Engineer: How does a small helical binder grip a surface of strands and glycine-rich loops, where exposed backbone lies among aromatic, proline and acidic side chains? The target is a head-tail adaptor protein from Pseudomonadota, possibly just one domain of it.

Target sequence: MATNPYHSEETYWSPLCRLRSELHCWVRLVWRDGSSIQEGHWGQLLIMPVQGYLEGPGGPVPLRHIEWVEISTSTVKGGMAGRPLQMIDVKDEILAGLSETQAIWTLRESSWSIERIFKDEPVRLIRIANPFRSTGRP

Starting minibinder: ELAEEIEEAFKKYFPVTYKFFKKLKKKHKDEVEEIVEKFENDPDFDVNDPESLAEFWHELRKKFRGEIDEEFQ

Analyst: It has to cover nonpolar patches while satisfying the polar groups it buries. The starting design does so mainly with helix 4, helped by the stretch joining helices 1 and 2. All structures here are computed, and each outcome is inferred from a model's assessment of the interface, not measured. Each variant is compared with the incumbent, the best design so far.

Engineer: Take A54V/F64L. In helix 4, A54 grazes target Y53, P60 and P62, while F64 makes no lasting contact.

Analyst: The pair is predicted to improve binding and becomes the incumbent. V54 packs against all those residues, and binder E51 gains a hydrogen bond to target Y53. Valine probably fills space that alanine leaves empty, though L64, still off the interface, may contribute.

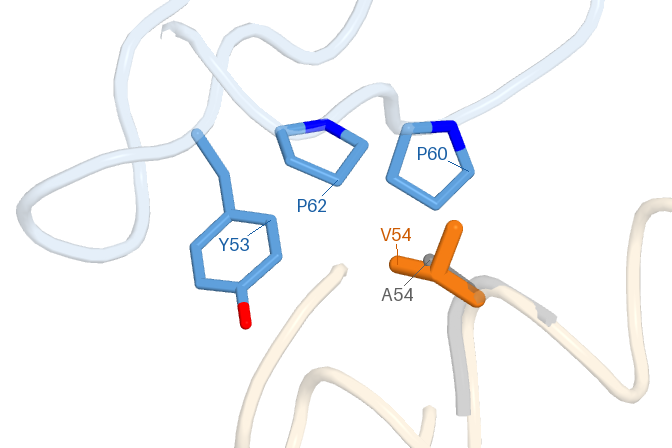
A54V beside target Y53, P60 and P62, with the old side chain gray, the new one orange and target residues blue. Throughout, dashed lines are the polar contacts of just the one model drawn; the text goes by what most predictions agree on, which may be fewer bonds.

Engineer: What about V16H/D44N? V16, in helix 2, rests on target L45 and hydrogen-bonds through backbone to target E55. Loop residue D44 is off the interface.

Analyst: Predicted binding is essentially unchanged, so the incumbent stays. H16 keeps those contacts and adds packing on E55, to no evident benefit.

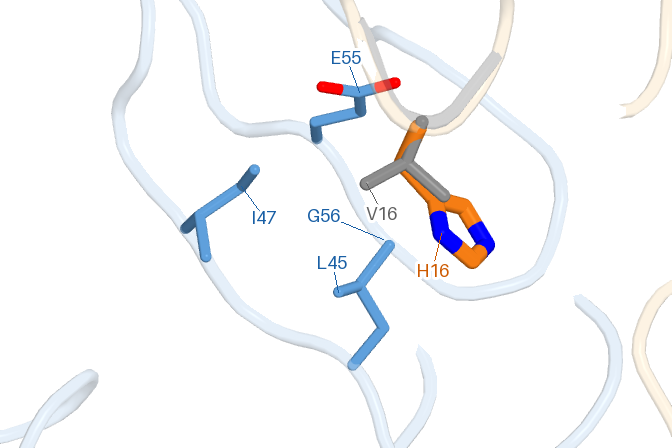
V16H with target L45, I47, E55 and G56.

Engineer: And P15S/D69E? P15 brushes target P49 and E55; D69, in helix 4, packs and hydrogen-bonds with target H41.

Analyst: The model sees little difference, and neither change is kept. S15 skims E55 and E69 loses H41, suggesting that this hydrogen bond is dispensable here.

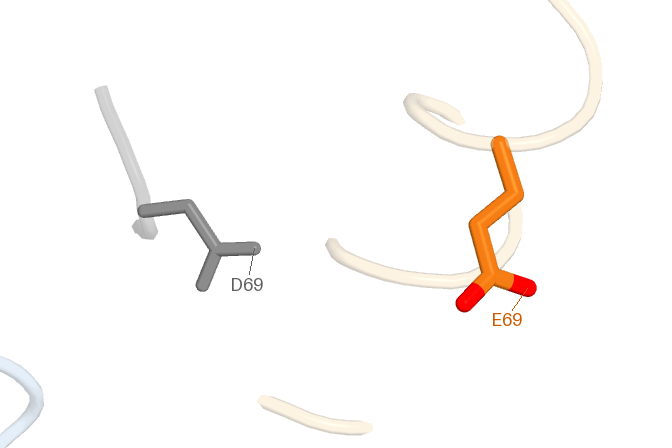
D69E, with the old binder laid onto the new pose and no target residue near enough to draw.

Engineer: Consider F14A/V16A/E51R/F72R. Loop residue F14 covers target P49, V50, Y53, E55 and P60, and V16 meets target L45 and E55. In helix 4, E51 bonds to target Y53 and R64, and F72 lies on target P57, G58 and G59.

Analyst: Predicted binding is far weaker. The binder shifts, A14 and R51 hardly reach the target, and R72 loses contact, though A16 holds E55. Removing aromatic cover and reversing a salt-bridging charge are both plausible causes.

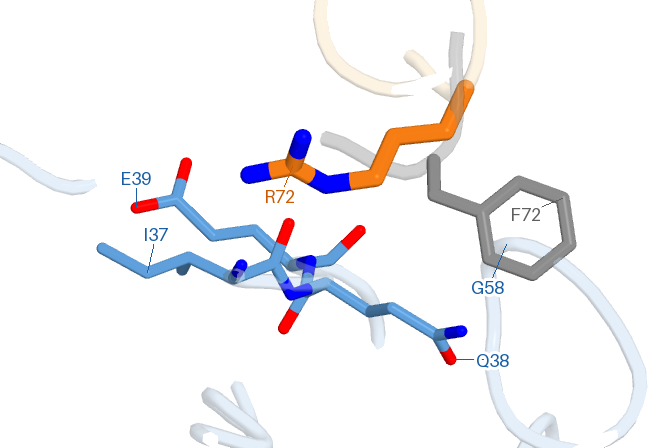
F72R with target I37, Q38, E39 and G58, the old binder laid onto the new pose.

Engineer: How does K62T/R65L fare? In helix 4, K62 forms a salt bridge with target D33, and R65 grazes target Q38.

Analyst: It is predicted to impair binding. Neither replacement holds on to the target. Losing the charge pair is a likely cost, although the changes aren't separated.

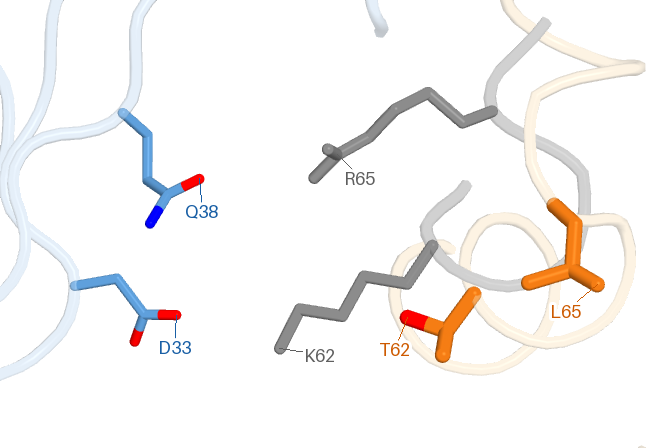
K62T/R65L with target D33 and Q38.

Engineer: Then Y13F/R65M? Y13, in helix 1, packs on target V50, and R65 has that light touch on target Q38.

Analyst: Predicted binding holds level, and the incumbent stands. F13 still meets V50, so the hydroxyl seems unnecessary. M65 loses contact without apparent cost, which points toward K62T in the previous variant.

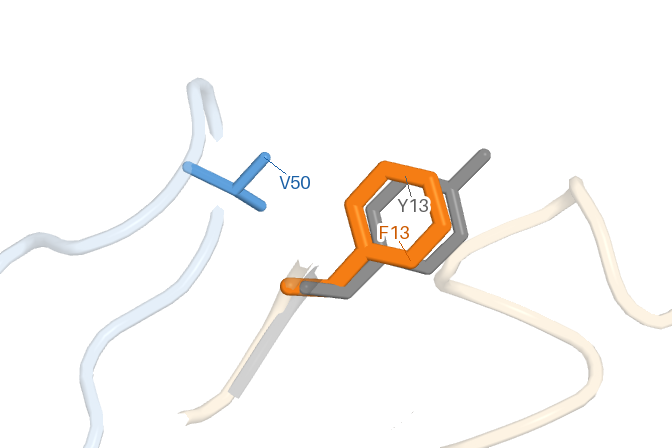
Y13F beside target V50.

Engineer: Next is E51L/V54P/D69E/F72Y. On the target, E51 engages Y53 and R64; V54 meets Y53, P60 and P62; D69 holds H41; and F72 covers P57 through G59.

Analyst: By the model, this is much less likely to bind, and no reliable placement emerges. Proline may distort helix 4, and leucine cannot form the salt bridge, but the blame can't be divided.

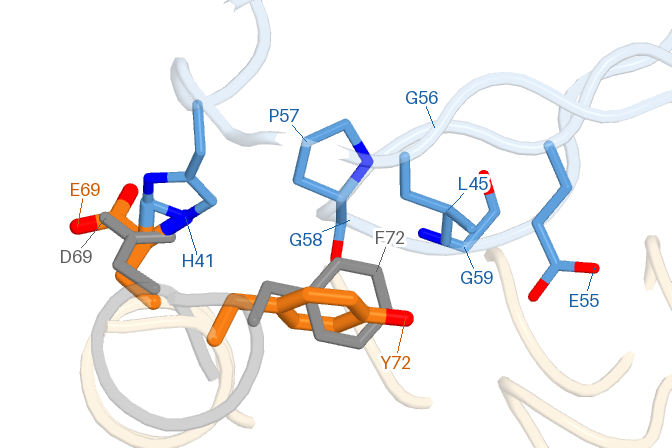
F72Y and D69E with target H41, L45 and E55 through G59.

Engineer: What of E70L/E71L? Both glutamates lie near the end of helix 4 without steady target contact.

Analyst: This is predicted to boost binding and becomes the incumbent. The leucines make no steady contact either, so contacts don't explain it. Less negative charge near an acidic site, or a steadier helix, might.

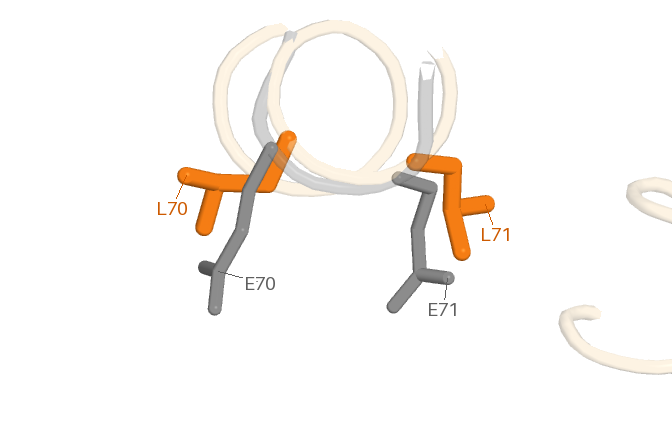
E70L/E71L, with no target residue close enough to draw.

Engineer: How about V16H/R61Y? V16 still meets target L45 and E55. R61, in helix 4, only skims target W31, H41 and G58.

Analyst: Predicted binding is weaker. H16 keeps valine's contacts, Y61 packs only on G58, and binder F72 loses target L45. V16H looked harmless earlier, so tyrosine may sit poorly in this particular setting.

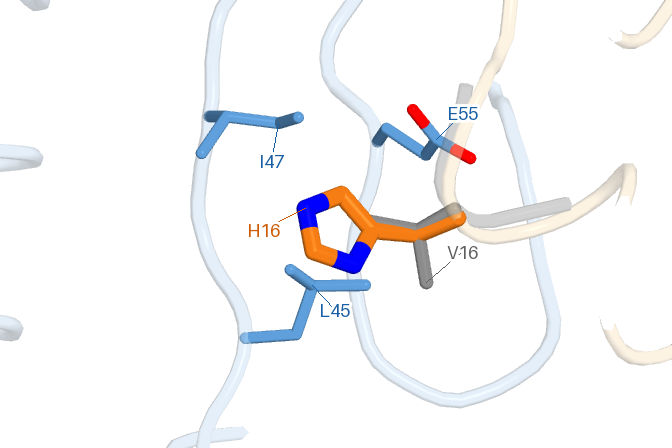
V16H with target L45, I47 and E55.

Engineer: Now F10L/T17Y/R61Y/D69E. F10, in helix 1, is off the interface. T17, in helix 2, hydrogen-bonds to target E55 and packs on target P60. R61 skims target W31, H41 and G58, and D69 holds that same H41.

Analyst: Predicted binding is stronger, making this the incumbent. Y17 spreads over target E55, G59 and P60 and hydrogen-bonds to the backbone of target G56. Y61 now packs on W31, H41 and G58, bonding to both backbone and side chain of H41, which E69 also touches. Binder H58 gains target W31 and the P60 backbone, although binder V16 and E51 each lose a hydrogen bond.

Tyrosine plausibly suits these loops because its ring lies against glycine while its hydroxyl reaches polar groups. No single change earns the credit, and Y61 appears to depend on its company.

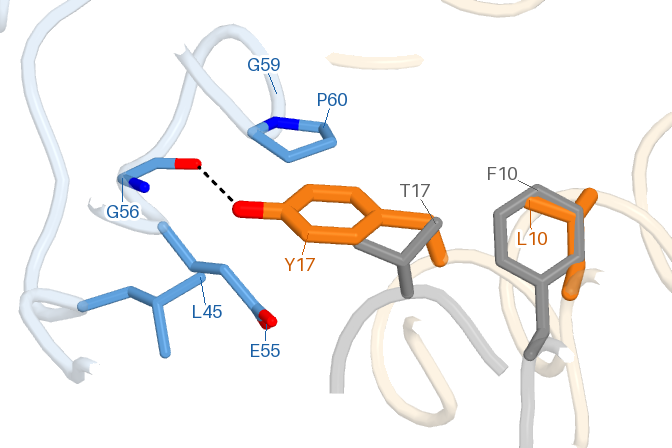
T17Y and F10L with target L45, E55, G56, G59 and P60.

Engineer: What happens with Y61S/R65L? Y61 sits against target W31, H41 and G58, and R65 now hydrogen-bonds to the backbone of target E39.

Analyst: The pair is predicted to diminish binding sharply, leaving no trustworthy bound arrangement. Serine is probably too short to replace the ring, and leucine's side chain cannot donate a hydrogen bond.

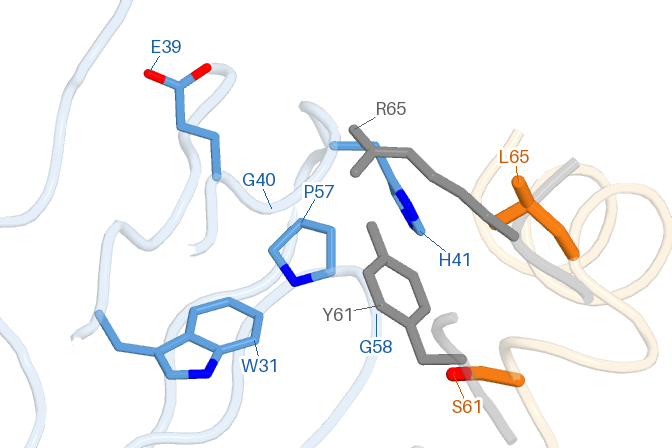
Y61S/R65L with target W31, E39, G40, H41, P57 and G58.

Engineer: And V16S/P50Y/V54I/R65M? On the target, V16 now just brushes L45, I47 and E55; P50 packs on Y53; V54 meets Y53 and P60; and R65 bonds to E39.

Analyst: Predicted binding is much weaker, and the model can't dock it with confidence. Larger residues may crowd target Y53. Methionine, tolerated earlier, now also removes a hydrogen bond.

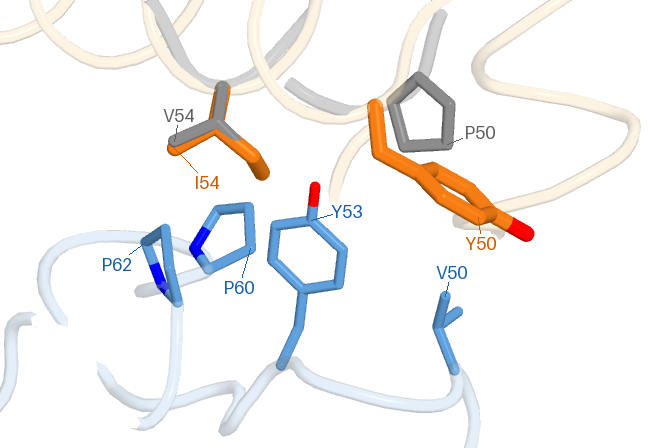
P50Y and V54I with target V50, Y53, P60 and P62, the variant laid onto the earlier design's pose.

Engineer: Take F14S/Y17E. F14 covers target V50, Y53, E55 and P60, while Y17 lies along target E55, G56, G59 and P60.

Analyst: It is far less likely to bind, by the model, which settles on no convincing complex. Both rings are gone, and the new carboxylate could repel target E55.

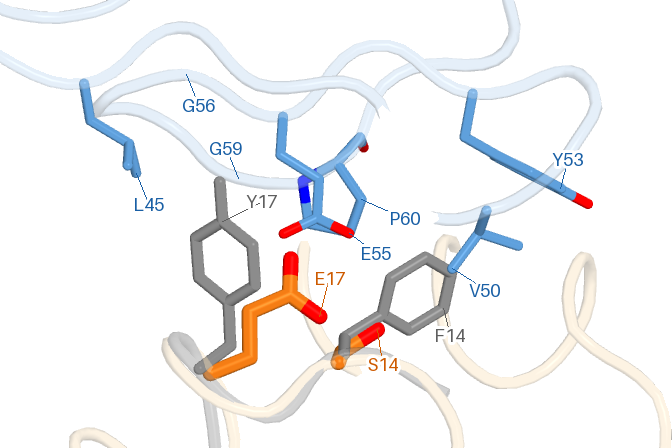
F14S/Y17E with target L45, V50, Y53, E55, G56, G59 and P60, the variant laid onto the earlier design's pose.

Engineer: What about Y17Q/E69D? Y17 has those same contacts, and E69 packs on target H41.

Analyst: This is predicted to impair binding severely, with no dependable pose. Aspartate served at binder position 69 in earlier incumbents, so suspicion falls on glutamine, which is flexible and lacks a ring.

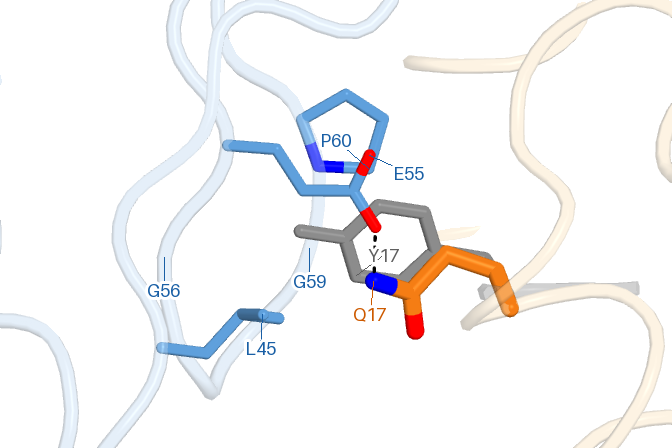
Y17Q with target L45, E55, G56, G59 and P60.

Engineer: Then K62E/I68V? K62 pairs with target D33 and packs on target Q38. I68, in helix 4, grazes target H41.

Analyst: Predicted binding drops steeply, and the placement becomes uncertain. An acid facing D33 would turn attraction into repulsion, consistent with the earlier setback involving K62T.

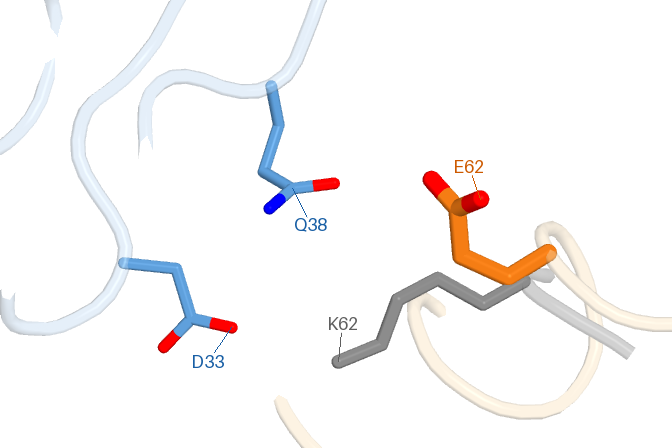
K62E with target D33 and Q38.

Engineer: Consider I35V/R65P. I35, in helix 3, is away from the target; R65 bonds to the backbone of target E39.

Analyst: The pair is predicted to diminish binding greatly. Neither new residue makes steady contact. Proline gives up the hydrogen bond and probably disrupts the main binding helix.

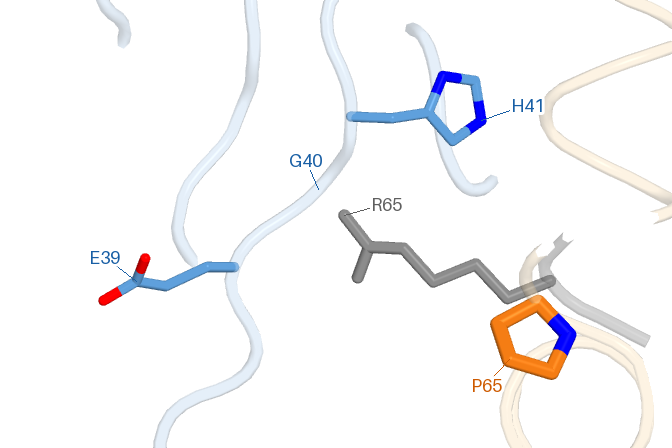
R65P with target E39, G40 and H41.

Engineer: How does V16K/Y17T/R65K/I68V do? On the target, V16 brushes L45, I47 and E55; Y17 spans E55, G56, G59 and P60; R65 bonds to E39; and I68 grazes H41.

Analyst: Predicted binding is weaker. K16 and T17 both hydrogen-bond to target E55, perhaps cushioning the loss of the ring. But K65 misses E39, V68 loses contact, and binder H58 and Y61 come off target W31. The gains at one end apparently don't repay losses at the other.

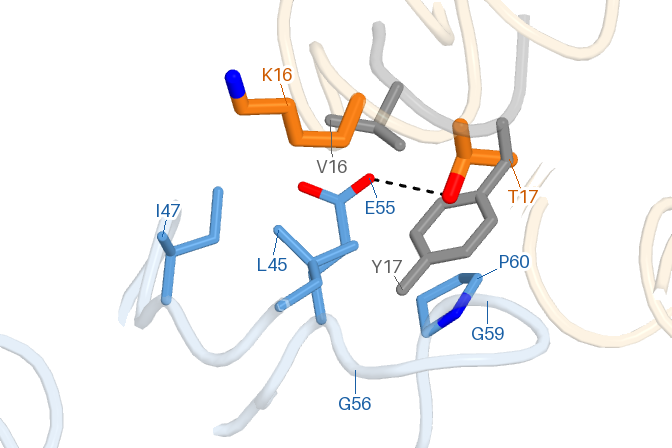
Y17T and V16K with target L45, I47, E55, G56, G59 and P60.

Engineer: And E51T/F72R? E51 has a backbone hydrogen bond with target Y53, and F72 packs on target H41, L45 and P57.

Analyst: The model makes this less likely to bind. The binder shifts, with T51 on target V50 and R72 bonding to target E55 and the P57 backbone. Binder F14 loses target V50, Y53 and E55, which probably outweighs the new salt bridge.

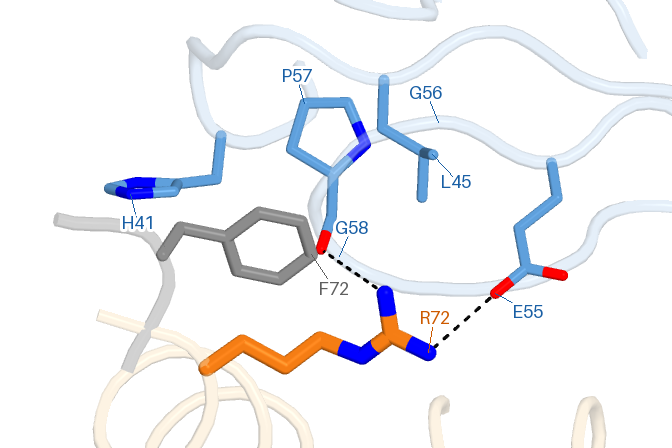
F72R with target H41, L45 and E55 through G58.

Engineer: What about H58W/R65L? H58, in helix 4, packs on target W31 and hydrogen-bonds to the backbone of target P60. R65 bonds to target E39.

Analyst: Predicted binding is far weaker. In a shifted pose, W58 meets target Y53, V61, P62 and H65, L65 meets target W31 and Q38, and binder F14 again loses much of its patch. Tryptophan may be too bulky for histidine's place, though R65L could share the blame.

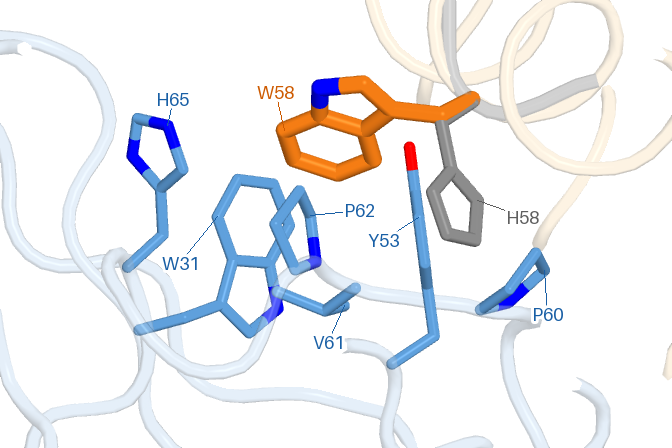
H58W with target W31, Y53, P60, V61, P62 and H65, the old binder laid onto the new pose.

Engineer: Which design comes out best?

Analyst: The incumbent carrying A54V/F64L, E70L/E71L and F10L/T17Y/R61Y/D69E. Its predicted binding is far stronger than the starting design's, and its modelled interface is confident.

Final sequence: ELAEEIEEALKKYFPVYYKFFKKLKKKHKDEVEEIVEKFENDPDFDVNDPESLVEFWHELYKKLRGEIELLFQ

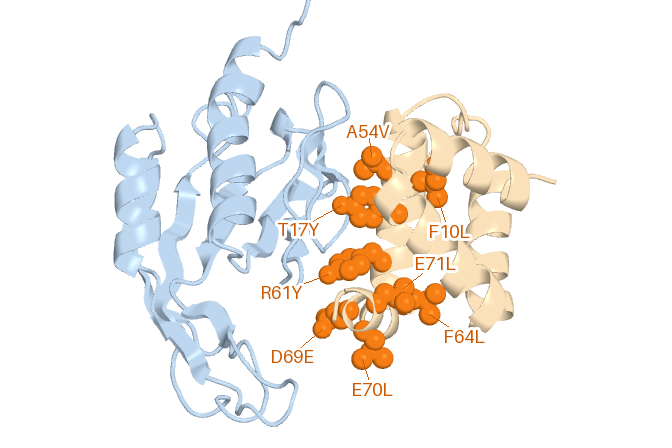
The final complex, with the target pale blue, the binder pale orange and side chains that differ from the start as orange spheres.

Engineer: So what does this target want from a binder?

Analyst: The predictions favor rings over its nonpolar patches and glycine loops: binder F14 on target V50, Y53 and P60; Y17 and W57 around target G56 through P60; Y61, in the right company, on target W31 and H41; and F72 on target L45 and P57. Compact binder residues, P50 and V54, suit target Y53, with binder E51 making a backbone hydrogen bond there.

They also favor well-placed polar partners: binder H58 for the backbone of target P60, K62 for target D33, and R65 for the backbone of target E39. Leucines at binder positions 70 and 71 seem to help indirectly.

They disfavor acids facing target D33 or E55, prolines within helix 4, added bulk near target Y53 or at binder position 58, and small or charged replacements for the rings. Since the changes come in groups, these preferences are inferences about residues working together.